User: The target is a MazG-like protein from the Terrabacteria group.

Target sequence: MKDTTNKVNFENPMLLKEAIDRNLAVRESYHKLEDTINGKRWTIEEDALGFLTDAALIGRMAMAYEKTWPTENTAKDLETLLPHKLGECVWWLAALADRMGVDFEKAIVDFIETKEKELP

Starting minibinder: SESLREAIREALRELVRETGGQPDAYEVRQVAVRVYREAKASGETDLSYSEFLVQFAYVFLEVMLQ

Predicted starting complex, target first:
């Protein structure tokens, strides 16, 4: 048993910057795998398509949650697939921001601060 | 073209059926690569892959959300 791992303690929230950095390290591991399998890494457009795929699945699950578009696997999907895809979409966005030269942390903070000023 | 959009649509409907409505990003990407290569080989399109992916993404959203 290793007691020095990077295990997350949900009583102490992870910093946004740390989550982004760790997501980018995961993306780098995928680049190495993609190079091994395909001889090249995915393009930015292919990463964007990955994001759209997972966002569409989340949308379908939201409709199933409201019973607008139910499937026979709705309960299982909401328990397991939905949390996974929500996390994965954050990963896609972090990867896309990095590849297109956007400071993702700053983009998130700027949006929040703008809306806090505009709303009561 | 309409012929290209129909080829994309057919391939995506098959993928959605085969995956029980839950295609993953890698499966979707593989369909995109295959359909593009077939369309280029047959002369059906002279688009670059990036230009093709724009049309593919629109048809994908149509299939997934209709």
């Amino acid at each position: 048993m290793k007691d020095t791992t990077n295990k997350v303690n949900f009583e102490n929230p992870m910093l946004l910057k740390e989550a982004i950095d760790r997501n980018l390290a995961v993306r780098e591991s995928y680049h190495k795998l993609e190079d091994t399998i395909n001889g090249k890494r995915w393009t930015i457009e292919e990463d964007a398509l990955g994001f759209l795929t997972d966002a569409a699945l989340i949308g379908r699950m939201a409709m199933a949650y409201e019973k607008t578009w139910p499937t026979e696997n709705t309960a299982k999907d909401l328990e397991t697939l939905l949390p996974h895809k929500l996390g994965e979409c954050v990963w896609w966005l972090a990867a896309l921001a990095d590849r297109m030269g956007v400071d993702f942390e700053k983009a998130i903070v700027d949006f929040i601060e703008t809306k806090e000023k505009e709303l009561p | 073209s309409e012929s290209l959009r129909e080829a994309i649509r057919e391939a995506l409907r098959e993928l959605v059926r085969e995956t029980g409505g839950q295609p993953d990003a890698y499966e979707v990407r593989q369909v995109a690569v295959r359909v593009y290569r077939e369309a280029k080989a047959s002369g059906e399109t002279d688009l670059s892959y990036s230009e093709f992916l724009v049309q593919f993404a629109y048809v994908f959203l149509e299939v997934m959300l209709q």

Every structure and binding outcome here comes from computation rather than experiment.

The first variant changes the binder's glutamine 22 to asparagine, arginine 29 to glutamate and leucine 53 to tyrosine. On the target, Gln22 hydrogen-bonds to Asp77 and touches Leu81, Arg29 lies against Trp42 and salt-bridges Glu46, and Leu53 meets Glu45. Is this a predicted upgrade?

Advisor: No, it's a steep downgrade, with no reliable binding pose. Putting a negative charge where the target's Glu46 had a positive partner is a plausible cause, though any of the mutations could contribute.

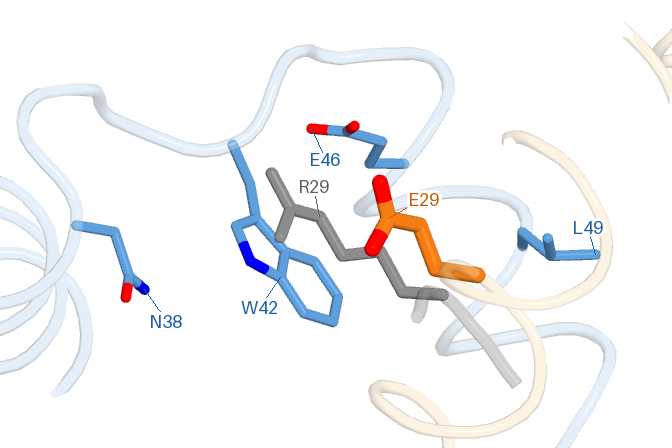
Arginine 29 to glutamate near the target's Trp42 and Glu46, with the old side chain gray, the new one orange and target residues blue. Dashes in these pictures mark polar contacts in a single prediction; the discussion ignores those that don't recur across predictions.

User: Take aspartate 24 to histidine, valine 63 to arginine and leucine 65 to phenylalanine. Asp24 grazes the target's Thr53, Val63 has no stable contact, and Leu65 brushes Ala56 and Trp69. Does predicted binding weaken or strengthen?

Advisor: Neither; it's about steady, so the starting design remains the incumbent. Phe65 settles against the target's Ala56, Gly59, Arg60 and Met63, while His24 and Arg63 engage little or nothing. The binder's Ala25 loses the target's Trp92, perhaps offsetting the added packing.

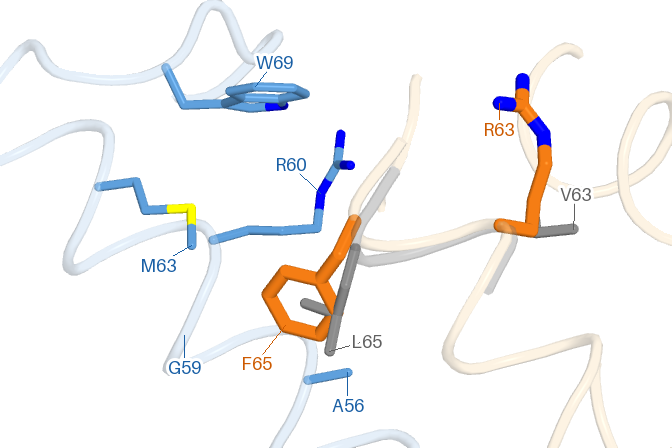
Leucine 65 to phenylalanine and valine 63 to arginine, with the target's Ala56, Arg60 and Met63.

User: Try valine 33 to histidine, methionine 64 to leucine and leucine 65 to phenylalanine. Val33 skims the target's Glu46, and Leu65 skims Ala56 and Trp69. Met64 covers Ala56, Leu57 and Arg60, with a backbone hydrogen bond to Arg60. Which is predicted to bind more tightly, variant or incumbent?

Advisor: Neither; they look equivalent, and the incumbent stays. His33 hydrogen-bonds to the target's Glu46, Phe65 again packs well, and Ala25 gains Trp42. But the shorter, branched Leu64 keeps only glancing contacts, so gains and losses may cancel.

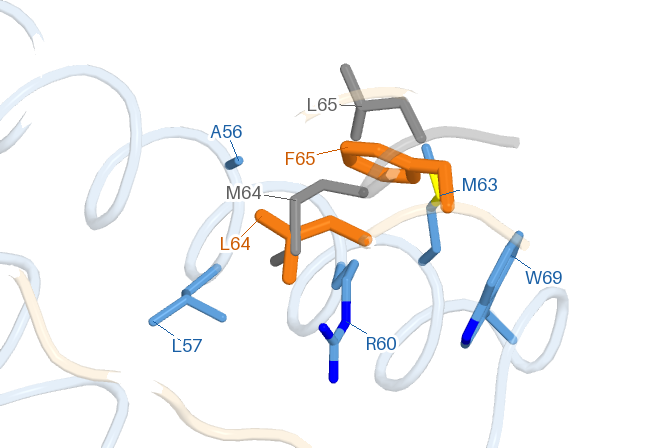
Methionine 64 to leucine and leucine 65 to phenylalanine, with the target's Ala56, Leu57 and Arg60.

User: Consider glutamine 22 to asparagine, tyrosine 26 to phenylalanine and valine 28 to leucine. Gln22 bonds to the target's Asp77 from a loop, while in helix 2, Tyr26 rests on Trp42 and Val28 on Leu49. Is this likely to strengthen binding?

Advisor: No, it probably weakens it greatly, and no dependable pose emerges. The mutations look conservative, but asparagine may be too short to reach the target's Asp77, and leucine may crowd Leu49.

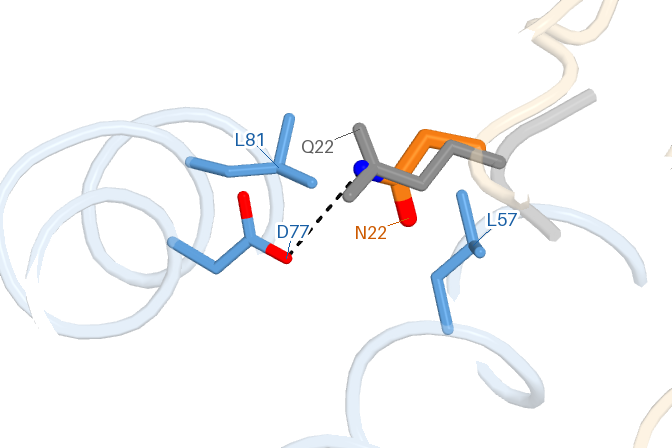
Glutamine 22 to asparagine, with the target's Asp77 and Leu81.

User: What about tyrosine 26 to tryptophan, arginine 29 to isoleucine and phenylalanine 56 to tyrosine? Tyr26 and Arg29 share the target's Trp42, Arg29 pairs with Glu46, and Phe56 in helix 3 contacts Leu49. Is this a predicted upgrade?

Advisor: No, it's a major downgrade, without a trustworthy pose. Isoleucine cannot form the salt bridge, and Tyr56 brings a hydroxyl to a greasy contact. Either could matter, as could the bulkier Trp26.

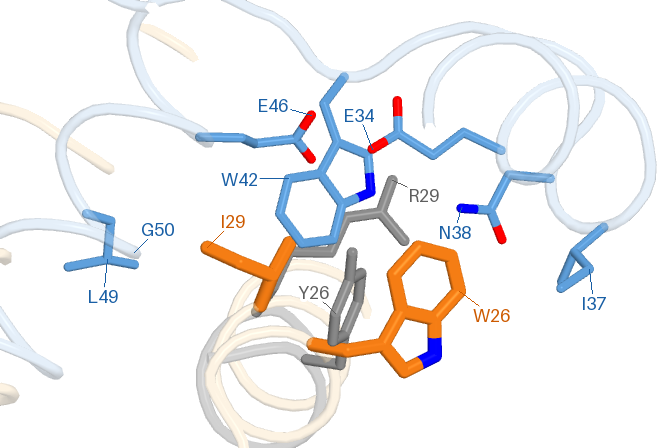
Arginine 29 to isoleucine and tyrosine 26 to tryptophan, with the target's Trp42 and Glu46.

User: Now take alanine 25 to isoleucine, arginine 29 to alanine and phenylalanine 56 to tyrosine. Ala25 sits against the target's Gly50 and Trp92, Arg29 against Trp42 and Glu46, and Phe56 against Leu49. Does modelled binding weaken or strengthen?

Advisor: It weakens sharply, and the placement becomes uncertain. The salt bridge is again impossible. Alanine facing glycine also suggests a close approach between helices, with little room for isoleucine.

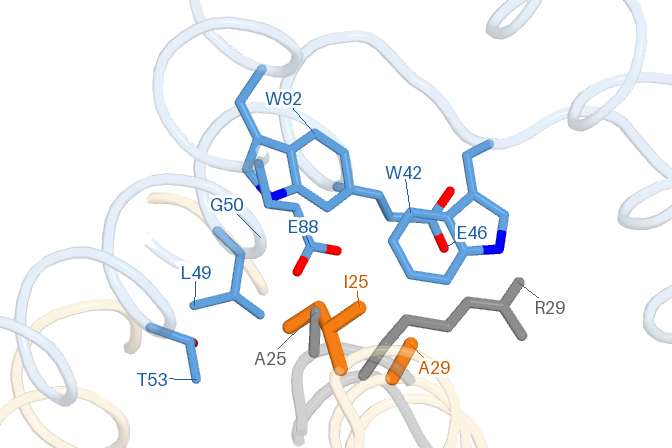
Alanine 25 to isoleucine and arginine 29 to alanine, with the target's Glu46, Gly50 and Trp92.

User: Try aspartate 24 to serine, tyrosine 26 to methionine and leucine 65 to phenylalanine. Asp24 grazes the target's Thr53, Tyr26 leans on Trp42, and Leu65 brushes Ala56 and Trp69. Which is predicted to bind more tightly, variant or incumbent?

Advisor: The variant, which becomes the incumbent. Ser24 still grazes the target's Thr53, Met26 keeps Trp42, and Phe65 lies across Ala56, Arg60 and Met63. The ring plausibly fills that patch better, but it also appeared in two neutral variants, so removing Asp24's charge or introducing flexible Met26 may matter too.

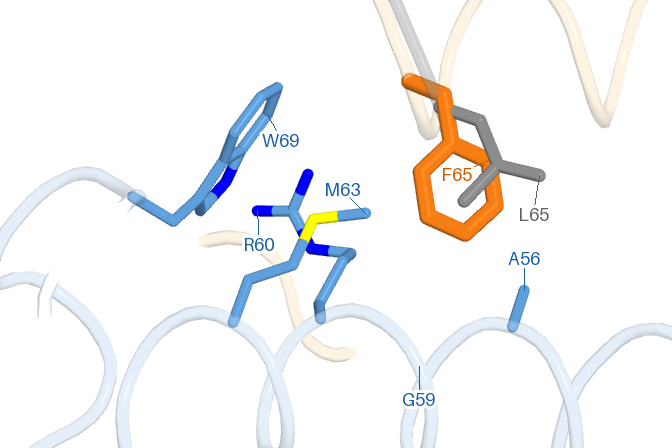
Leucine 65 to phenylalanine, with the target's Ala56, Arg60 and Met63.

User: Consider alanine 32 to isoleucine, phenylalanine 56 to methionine and phenylalanine 60 to lysine. Ala32 skims the target's Leu49, Phe56 presses on it, and Phe60 covers Leu52 and Thr53. Is this likely to strengthen binding?

Advisor: No, it probably weakens it severely, leaving no credible pose. Two rings disappear from helix 3 and a charge faces a largely nonpolar surface, which probably undermines hydrophobic packing.

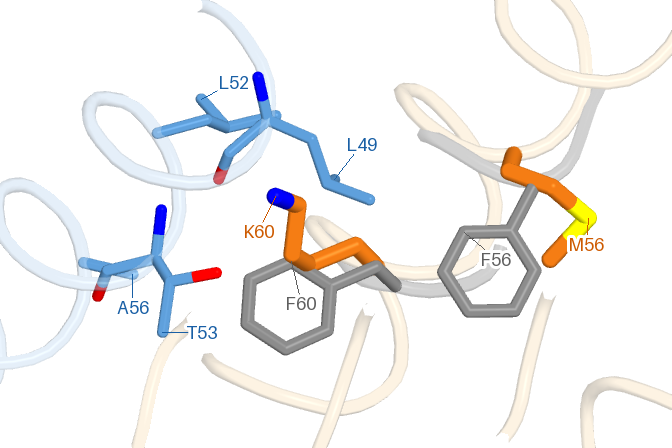
Phenylalanine 60 to lysine and phenylalanine 56 to methionine, laid onto the earlier design's pose by the target's Leu49, Leu52 and Thr53.

User: What about alanine 25 to glutamate, methionine 26 to tryptophan and phenylalanine 65 to tryptophan? On the target, Ala25 meets Gly50 and Trp92, Met26 meets Trp42, and Phe65 meets Ala56, Arg60 and Met63. Is this a predicted upgrade?

Advisor: No, it's a large downgrade. Glu25 salt-bridges the target's Lys85, but leaves Gly50 and comes close to Asp54 and Glu88, where repulsion may outweigh that bridge. Trp26 keeps Trp42, while Trp65 hydrogen-bonds to the Ala56 backbone and stops packing against Arg60. New polar bonds don't guarantee a better prediction.

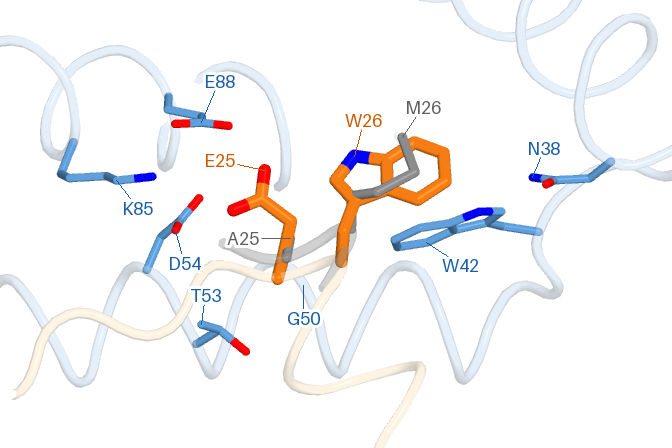
Alanine 25 to glutamate and methionine 26 to tryptophan, with the target's Trp42, Asp54, Lys85 and Glu88.

User: Take glutamine 22 to histidine, phenylalanine 60 to serine and phenylalanine 65 to glutamate. Gln22 engages the target's Asp77 and Leu81, Phe60 covers Leu52 and Thr53, and Phe65 covers Ala56, Arg60 and Met63. Does predicted binding weaken or strengthen?

Advisor: It weakens drastically, with no clear pose. Replacing two rings with polar groups probably removes too much nonpolar contact, and histidine may not reproduce glutamine's hydrogen bond.

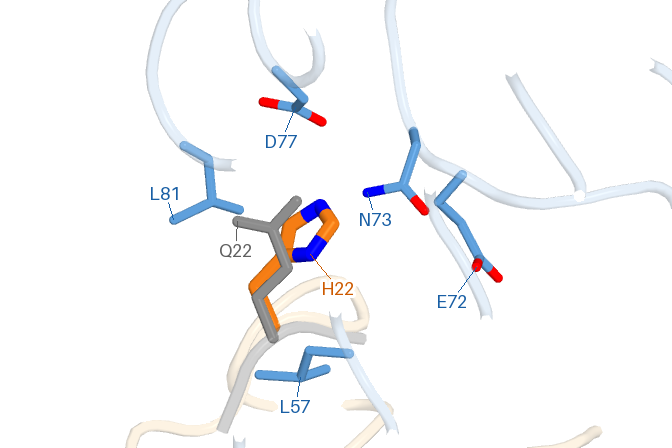
Glutamine 22 to histidine, with the target's Asp77 and Leu81.

User: Try methionine 26 to tyrosine, valine 28 to leucine and tyrosine 58 to phenylalanine. Met26 touches the target's Trp42, Val28 touches Leu49, and Tyr58 has no lasting contact. Which is predicted to bind more tightly, variant or incumbent?

Advisor: The incumbent, by far; the variant has no reliable pose. Tyr26 was tolerated in the starting design, so suspicion falls more on Leu28, shared with an earlier poor variant. An effect of Phe58 on the binder's fold remains possible.

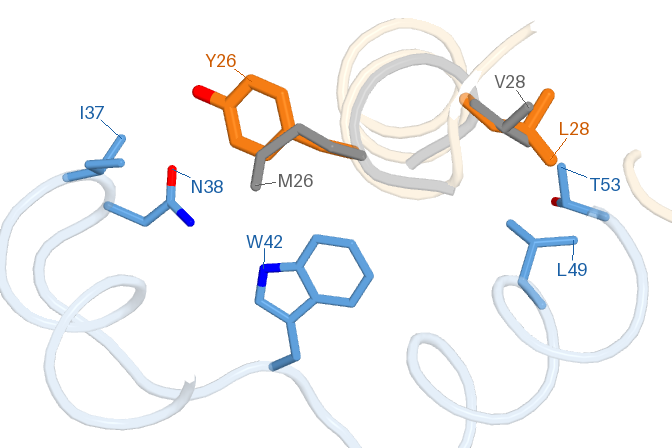
Methionine 26 to tyrosine and valine 28 to leucine, with the target's Trp42 and Leu49.

User: Consider alanine 25 to serine, phenylalanine 60 to alanine and phenylalanine 65 to tyrosine. Ala25 adjoins the target's Gly50 and Trp92, Phe60 adjoins Leu52 and Thr53, and Phe65 adjoins Ala56, Arg60 and Met63. Is this likely to strengthen binding?

Advisor: No, it probably weakens it greatly, and the model finds no convincing arrangement. Ala60 may leave a gap, while the other mutations add hydroxyls that could be costly to bury.

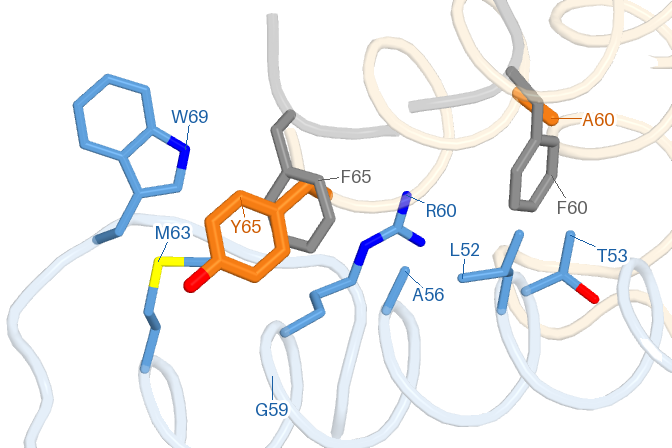
Phenylalanine 65 to tyrosine and phenylalanine 60 to alanine, with the target's Leu52, Thr53, Ala56 and Met63.

User: What about arginine 29 to leucine, serine 50 to asparagine and phenylalanine 60 to lysine? Arg29 holds the target's Trp42 and Glu46, Ser50 hydrogen-bonds to Glu45, and Phe60 covers Leu52 and Thr53. Is this a predicted upgrade?

Advisor: No, it's a heavy downgrade, with no dependable pose. Losing both the salt bridge and the ring probably explains it, though their shares cannot be separated.

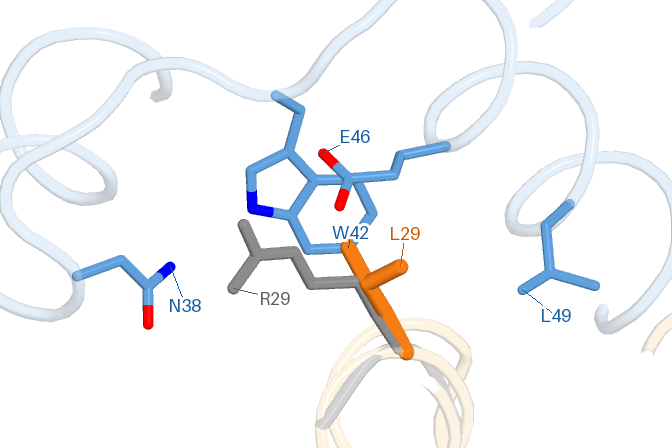
Arginine 29 to leucine, laid onto the earlier design's pose by the target's Trp42 and Glu46.

User: Take glycine 20 to arginine, valine 33 to isoleucine and glutamine 66 to glutamate. Gly20 grazes the target's Glu72, Val33 grazes Glu46, and Gln66 has no stable contact. Does predicted binding weaken or strengthen?

Advisor: It strengthens, making this the incumbent. The mutated positions engage the target no more than before, though the binder's Ala25 gains Trp42. Arg20 might be drawn toward Glu72, but the contacts don't really explain the gain.

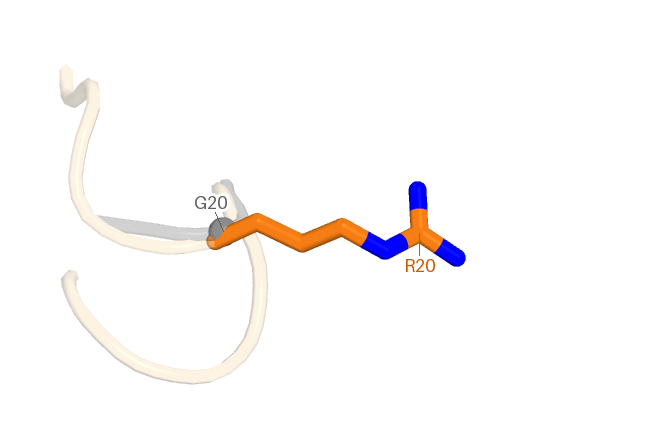
Glycine 20 to arginine, with no target residue close enough to be drawn.

User: Try glutamate 44 to threonine, serine 50 to glycine and valine 54 to alanine. Ser50 in helix 3 hydrogen-bonds to the target's Glu45, and the other two make no lasting contact. Which is predicted to bind more tightly, variant or incumbent?

Advisor: The variant, so it is carried forward. Gly50 gives up the hydrogen bond, Thr44 and Ala54 stay clear of the target, and the binder's Leu53 now also reaches Glu46. Smaller side chains may let helix 3 settle closer, although no single mutation can take the credit.

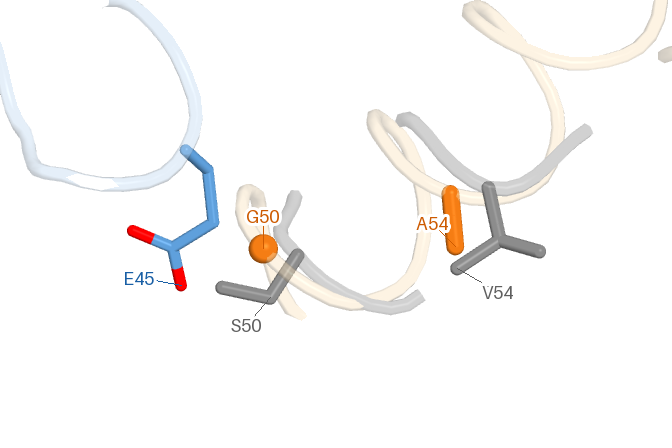
Serine 50 to glycine and valine 54 to alanine, with the target's Glu45.

User: Consider glutamine 22 to leucine, methionine 26 to tyrosine and valine 28 to leucine. Gln22 bonds to the target's Asp77, Met26 rests on Trp42, and Val28 on Leu49. Is this likely to strengthen binding?

Advisor: No, it probably weakens it greatly. Leu22 touches the target's Leu81 but cannot bond to Asp77, Tyr26 only brushes Trp42, and Leu28 spans Leu49 and Thr53. The backbone hydrogen bond to the target's Arg60 moves from Met64 to Gly21, suggesting that the binder has shifted.

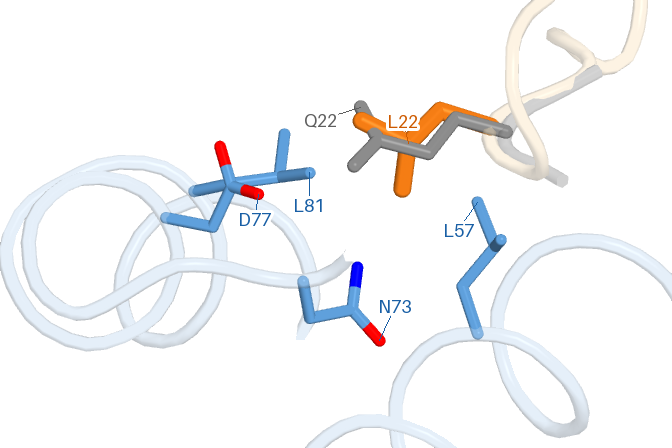
Glutamine 22 to leucine, with the target's Asp77 and Leu81.

User: What about alanine 32 to isoleucine, glycine 50 to methionine and glutamate 66 to tyrosine? They lightly touch the target's Leu49, Glu45 and Trp69, respectively. Is this a predicted upgrade?

Advisor: No, it's a severe downgrade, without a credible pose. All three grow larger, and Ile32 and Met50 may lack the room.

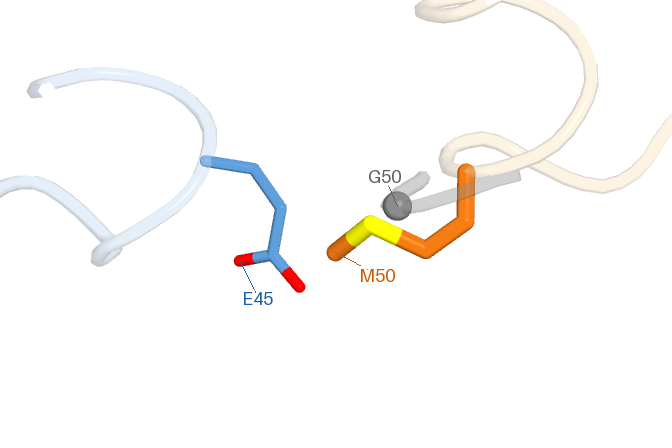
Glycine 50 to methionine, with the target's Glu45.

User: Which design comes out best, and what does this target want?

Advisor: The best carries Arg20, Ser24, Met26, Ile33, Thr44, Gly50, Ala54, Phe65 and Glu66. It has a confidently modelled interface and is predicted to bind far better than the start.

Final sequence: SESLREAIREALRELVRETRGQPSAMEVRQVAIRVYREAKASGTTDLSYGEFLAQFAYVFLEVMFE

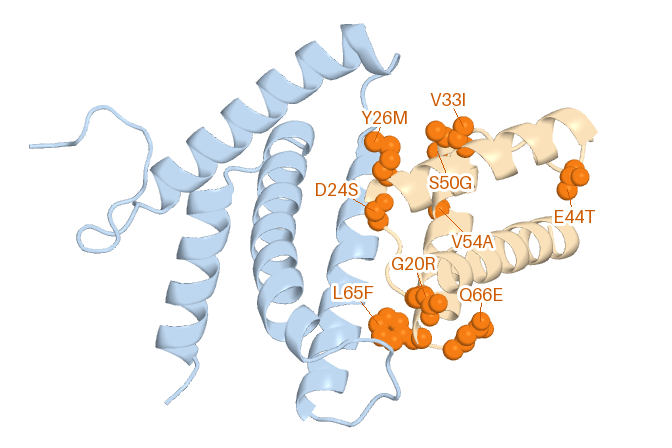
The final complex, with the target pale blue, the binder pale orange and side chains that differ from the start as orange spheres.

Mutations always came in groups, so preferences at single positions are inferences. The predictions favor a hydrophobic face, with the binder's Val28 and Phe56 on the target's Leu49, Phe60 on Thr53, Met26 on Trp42, and Leu53 against Glu45 and Glu46. At the end of helix 3, they favor Met64 and Phe65 over the target's patch around Ala56 and Arg60.

They also favor polar partners for the target's acids: Arg29 and Tyr49 for Glu46, and Gln22 for Asp77. Small side chains seem to suit binder positions 25, 32 and 50, especially alanine at 25, facing the target's Gly50 and Trp92.

The predictions argue against replacing the binder's Gln22 or Arg29, losing the phenylalanines at 56 and 60, enlarging Val28, or putting bulk or negative charge at 25.